The target is a sporulation protein from Eubacteriales.

Target sequence: MEKISDMIPLPGDILAGAPILTVVGHRELFLENYKNIIEYTGDTIRIQTKTGRIHIEGKALNINYYTEDIMKITGTVYQISYGNPKP

Starting minibinder sequence: PSEEEKRRFSVDYLKSRISKKTIEEAAKLVREDASFKEVVDFLKNLQKKLGLKAKNPNIDIMILRNIFAQLLPPEEAKKLAKYVKKLQSQ

Co-folded model of the target and the binder:
């Protein structure tokens, strides 16, 4: 289980730094609290987050805009998966 | 984020702020097999010129690299991909 280990019901602690991925259909993704971009091509976007890497596979993938903590990804999304936490 | 922030940091807006001269400079660097350091320095300089200030500067560098992969002629874009591998090892 990758939840905050303390399991205290403090919303701020649970949400601190955790990635939030919002999927709108199969064409728009909004990712909050990302740390780094590992790979960015038209077919593959891999993003580092606090809890692991998010792998996005698709076609015509584009980071439409990005801010300090929020990124919008558009295109045709085929698969979204989480990679393992770093060892 | 605000509508103004979305527009200011949009990839399409960033592409519009990159001059043809800058695109030609990037193509020349890649075509002439510039060192990894030279390519990274070029991208970092452009990052500063565009006012990009991500907490992790590598975010801006990866965005700019992808933009040039779209703007460069196919052969130069293909060569640029070789620098992606080295950049990821940093």

All structures and effects described here come from computation rather than laboratory measurement.

## Mutant 1: F9Y+A54G+I59T

The starting design is the first parent sequence. Its Phe9 shares a backbone hydrogen bond with target Tyr66, its Ala54 has no steady contact, and its Ile59 rests against target Tyr34, Asn36, Ile37 and Tyr66. The predicted effect is strongly negative. No reliable complex emerges, and the three changes cannot be judged separately.

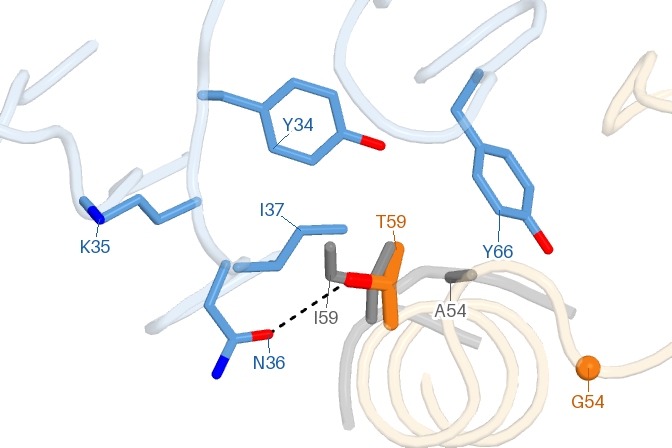
I59T and A54G, with old side chains gray, new ones orange, and target residues including Tyr34, Ile37 and Tyr66 blue. Here and below, any dashes link polar atoms that lie close in one sampled model; the text goes by what most predictions agree on, which may be fewer bonds.

## Mutant 2: V11M+I59M+D60S

Alongside Ile59, this mutant replaces binder Val11, which touches target Ile63 and pairs with the Asn64 backbone, and binder Asp60, which hydrogen-bonds to target Tyr66. A large negative effect is predicted, and the binder's placement becomes uncertain. The longer methionines may fit poorly, or the aspartate's bond may be missed.

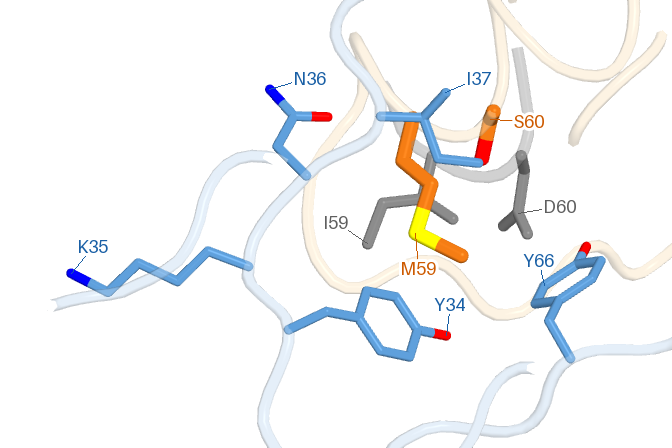
I59M and D60S near target Tyr34, Asn36, Ile37 and Tyr66.

## Mutant 3: A54G

Binder Ala54, a loop residue without a steady target partner, now changes alone. The predicted effect is negative. Glycine gains no contact, and binder Pro1 leaves target Ile70. Since glycine allows more backbone conformations, a looser loop is a plausible cause.

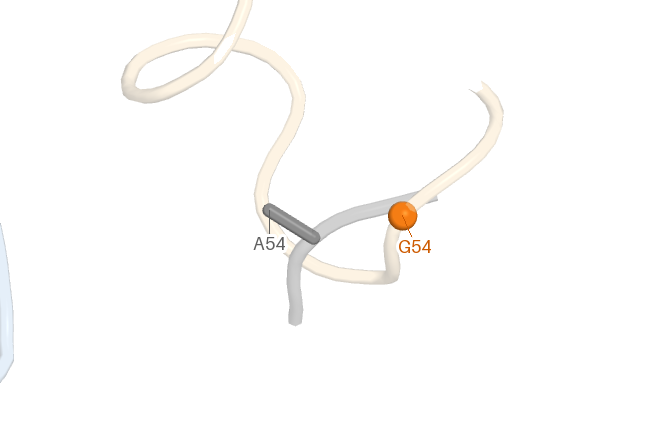
A54G, with no target residue close enough to draw.

## Mutant 4: I63Y

Binder Ile63, in helix 4, nestles among Ile37, Tyr40, Ile63 and Tyr66 of the target. Tyrosine has a negative predicted effect and leaves no dependable arrangement of the two chains. Its ring and hydroxyl are probably too bulky or polar for this hydrophobic patch.

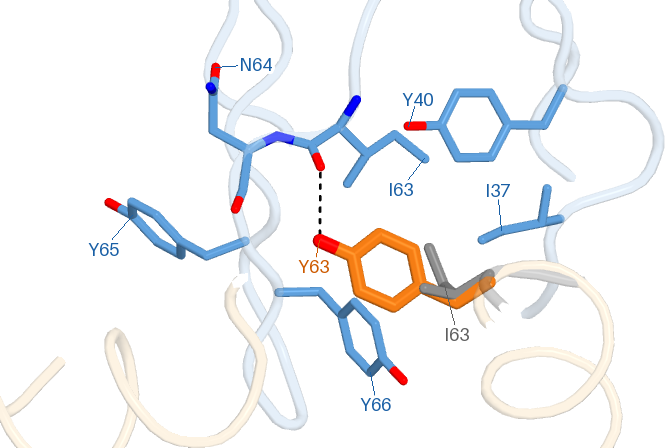
I63Y among target Ile37, Tyr40, Ile63 and Tyr66.

## Mutant 5: K55H+D60V+R65Y

In the parent sequence, Lys55 forms a salt bridge with target Glu68, while Asp60 and Arg65 hydrogen-bond to target Tyr66 and the Tyr40 backbone, respectively. The prediction is negative. Binder His55 lies against target Tyr34, Lys35 and Glu68 and bonds to the Tyr34 and Glu68 backbones, but binder Val60 and Tyr65 only graze the old partners. The lost polar interactions may outweigh the new ones.

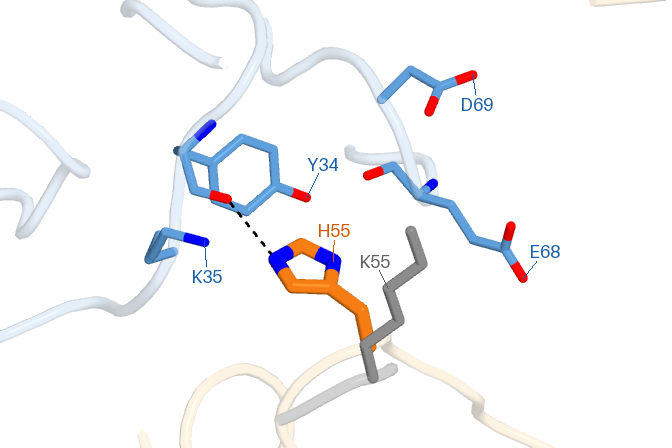
K55H beside target Tyr34, Lys35, Glu68 and Asp69.

## Mutant 6: I59T

Binder Ile59, which meets target Tyr34, Asn36, Ile37 and Tyr66 from helix 4, becomes threonine. The predicted effect is neutral, and the parent sequence stays. Threonine still touches Tyr34, Ile37 and Tyr66 and hydrogen-bonds to Asn36 through both side chain and backbone. That target asparagine also gains contact with binder Asn56 but loses its bond to binder Asn58. Threonine branches at the beta carbon like isoleucine, which likely preserves the fit.

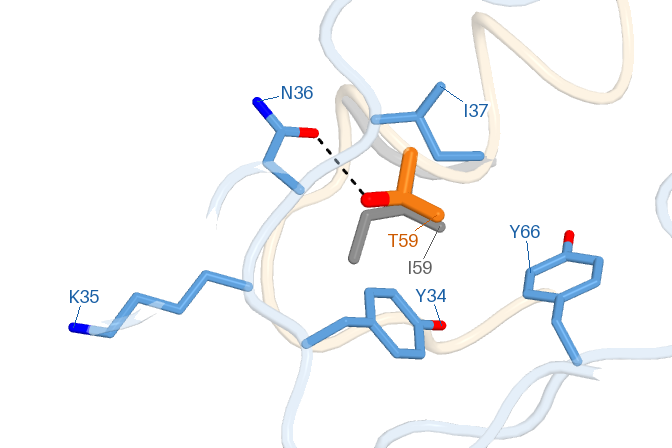
I59T against target Tyr34, Asn36, Ile37 and Tyr66.

## Mutant 7: K55R+I59Q+M62W

Here binder Ile59 changes together with Lys55, the partner of target Glu68, and Met62, which covers target Ile37 and Glu39. The predicted effect is sharply negative, with no credible docking. Glutamine lacks beta branching and tryptophan may crowd the surface, although neither explanation is tested alone.

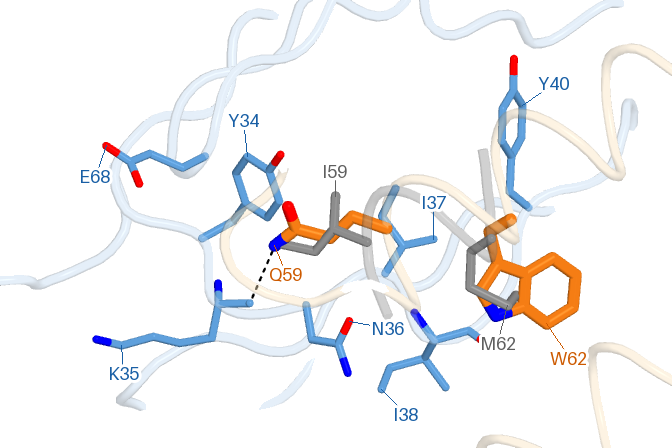
I59Q and M62W near target Tyr34, Asn36, Ile37 and Tyr40.

## Mutant 8: L52M+I59M+R65Y

Binder Leu52 only brushes target Tyr66, whereas Ile59 sits against it and Arg65 bonds to the target's Tyr40 backbone. Replacing them gives a strongly negative prediction and no trustworthy complex. Both mutants carrying Met59 fare badly, suggesting that a long, flexible side chain is unsuitable there, though both contain other changes.

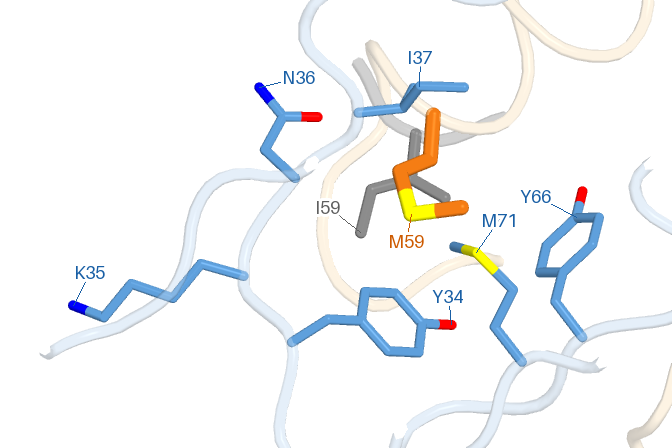
I59M with target Tyr34, Ile37, Tyr66 and Met71.

## Mutant 9: L14I+I59T+R65L

Binder Leu14, in helix 1, scarcely reaches target Tyr66. It changes along with Ile59, on the target patch around Ile37, and Arg65, bonded to target Tyr40. The predicted effect is positive, and this mutant becomes the parent sequence.

Binder Ile14 and Val11 now press against target Tyr66, Thr59 again bonds to target Asn36, and Leu65 has no steady contact. Since I59T alone is neutral, the gain presumably requires at least one of the other changes. Closer packing around Tyr66 is a reasonable explanation.

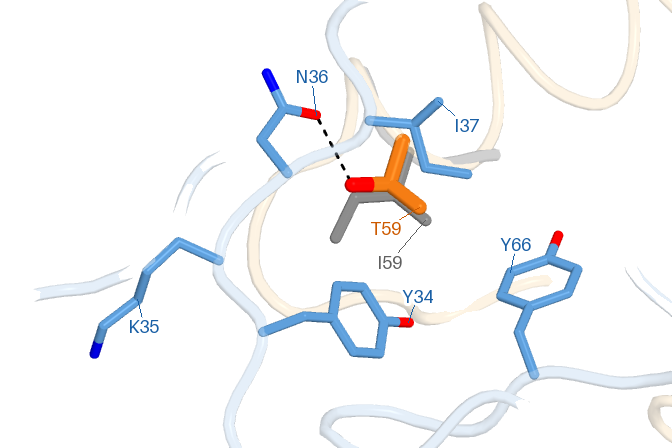
I59T beside target Tyr34, Asn36, Ile37 and Tyr66.

## Mutant 10: A54E+K55R+D60E

In the new parent sequence, Ala54 skims target Tyr34 and Tyr66, Lys55 touches target Glu68 and forms a salt bridge with Asp69, and Asp60 bonds to target Tyr66. The computed effect is heavily negative, and the binder cannot be placed reliably. Every replacement is longer, so crowding or misaligned polar groups could be responsible.

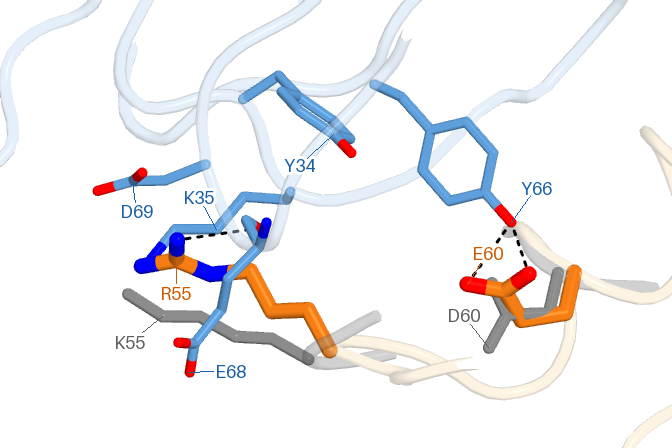
K55R and D60E near target Tyr66, Glu68 and Asp69.

## Mutant 11: K6R+F9Y+M62I

Binder Lys6 leans on target Tyr65, Phe9 on target Tyr66 and Thr67, and Met62 on target Ile37. Together the changes have a negative predicted effect. Arg6 hardly reaches Tyr65, Tyr9 keeps the phenylalanine's contacts, and Ile62 adds target Tyr40. Binder Thr59 gains a bond to the target's Ile37 backbone, while Lys55 loses its salt bridge. The losses may dominate, but no single cause stands out.

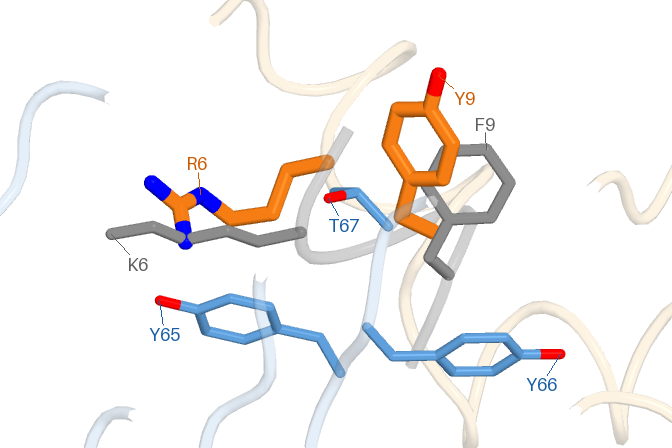
F9Y and K6R beside target Tyr65, Tyr66 and Thr67.

## Mutant 12: S10D

Ser10, in a binder loop, makes only glancing contact with target Asn64 and Tyr65. Aspartate has a positive predicted effect and joins the parent sequence. Its own contacts remain faint. Binder Phe9 takes over from Lys6 against target Tyr65, and Val11 withdraws from target Ile63. Aspartate may stabilize the start of helix 1, as it often does at helix amino termini, but the contacts do not establish this.

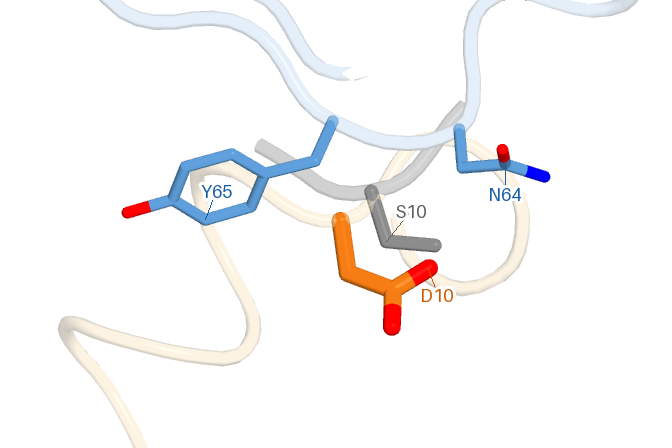
S10D next to target Asn64 and Tyr65.

## Mutant 13: K6L+F9Y+A54G

Binder Lys6 now barely meets target Tyr65, Phe9 lies along target Tyr65, Tyr66 and Thr67, and Ala54 grazes target Tyr34, Tyr66 and Glu68. The prediction is strongly negative, with no well-defined complex. F9Y and A54G also occur together in mutant 1, which casts suspicion on them.

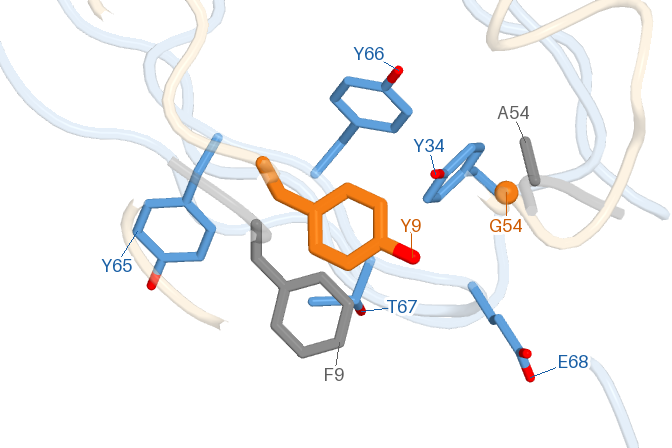
F9Y and A54G near target Tyr34, Tyr65, Tyr66 and Glu68.

## Mutant 14: F9Y

This change simply adds a hydroxyl to binder Phe9, which spans target Tyr65 to Thr67. Its predicted effect is negative. Tyr9 retains the backbone bond to Tyr66 and the contacts with Tyr66 and Thr67, but loses Tyr65. The more polar ring may sit less comfortably here.

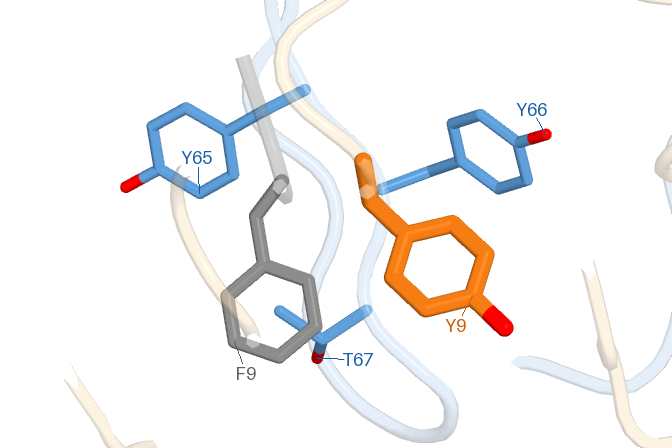
F9Y alongside target Tyr65, Tyr66 and Thr67.

## Mutant 15: A54G

Binder Ala54, lightly touching target Tyr34, Tyr66 and Glu68, changes alone in the current parent sequence. A large negative effect is predicted. Gly54 brushes target Tyr66, Thr67 and Glu68, and binder Lys55 even gains contact with target Tyr34 and Lys35. Contacts thus explain little, whereas added loop flexibility would fit both this result and mutant 3.

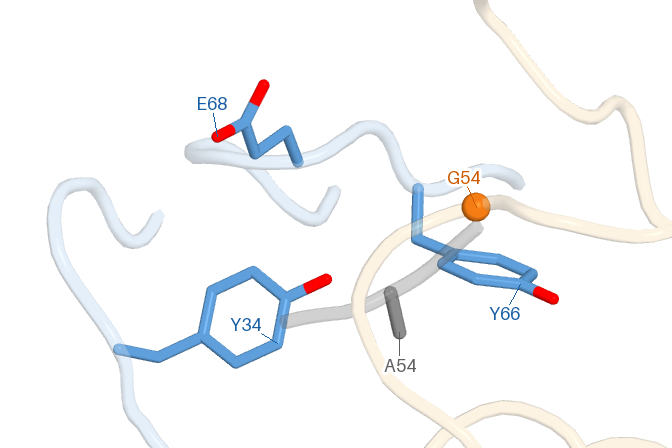
A54G near target Tyr34, Tyr66 and Glu68.

## Mutant 16: D12E+K21E+A26I

Binder Asp12 lies in helix 1 and Lys21 and Ala26 in helix 2, all without steady target contact. The predicted effect is positive, and the changes are kept. The new residues also stay off the target. However, binder Arg8 now meets target Tyr65, Val11 regains target Ile63, and Phe9 releases target Tyr65 and Thr67. An indirect effect through the binder's fold is possible, though no individual change can be credited.

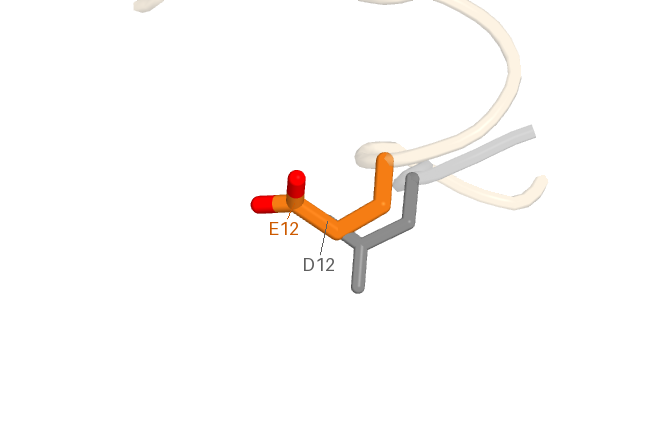
D12E, with no target residue near enough to show.

## The resulting design

Mutant 16 is the best overall. It carries S10D+D12E+L14I+K21E+A26I+I59T+R65L, whose combined predicted effect relative to the start is strongly positive, and its interface is modelled with confidence.

Final sequence: PSEEEKRRFDVEYIKSRISKETIEEIAKLVREDASFKEVVDFLKNLQKKLGLKAKNPNTDIMILLNIFAQLLPPEEAKKLAKYVKKLQSQ

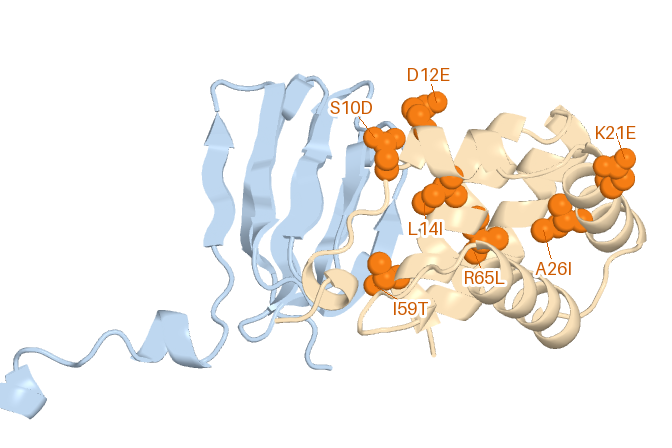
The final complex, with the target pale blue, the binder pale orange and side chains that differ from the start as orange spheres.

## What the target wants

The predictions favor a binder that covers the target's hydrophobic strand residues Ile37, Tyr40, Ile63 and Tyr66 and hydrogen-bonds to the exposed backbone nearby. Binder Phe9 and Val11 pair with the backbone of target Tyr66 and Asn64, while binder Asn66 and Gln88 bond to that of target Tyr40 and Ile38.

On the binder, the favored side chains are isoleucine at 63, beta-branched threonine or isoleucine at 59, phenylalanine at 9, aspartate at 10 and alanine at 54. Lys55, Asp60 and Met62 appear worth keeping, though they change only in combinations, whereas Arg65 can be spared. The predictions argue against glycine at 54, tyrosine at 9 or 63 and, less certainly, long side chains at 59.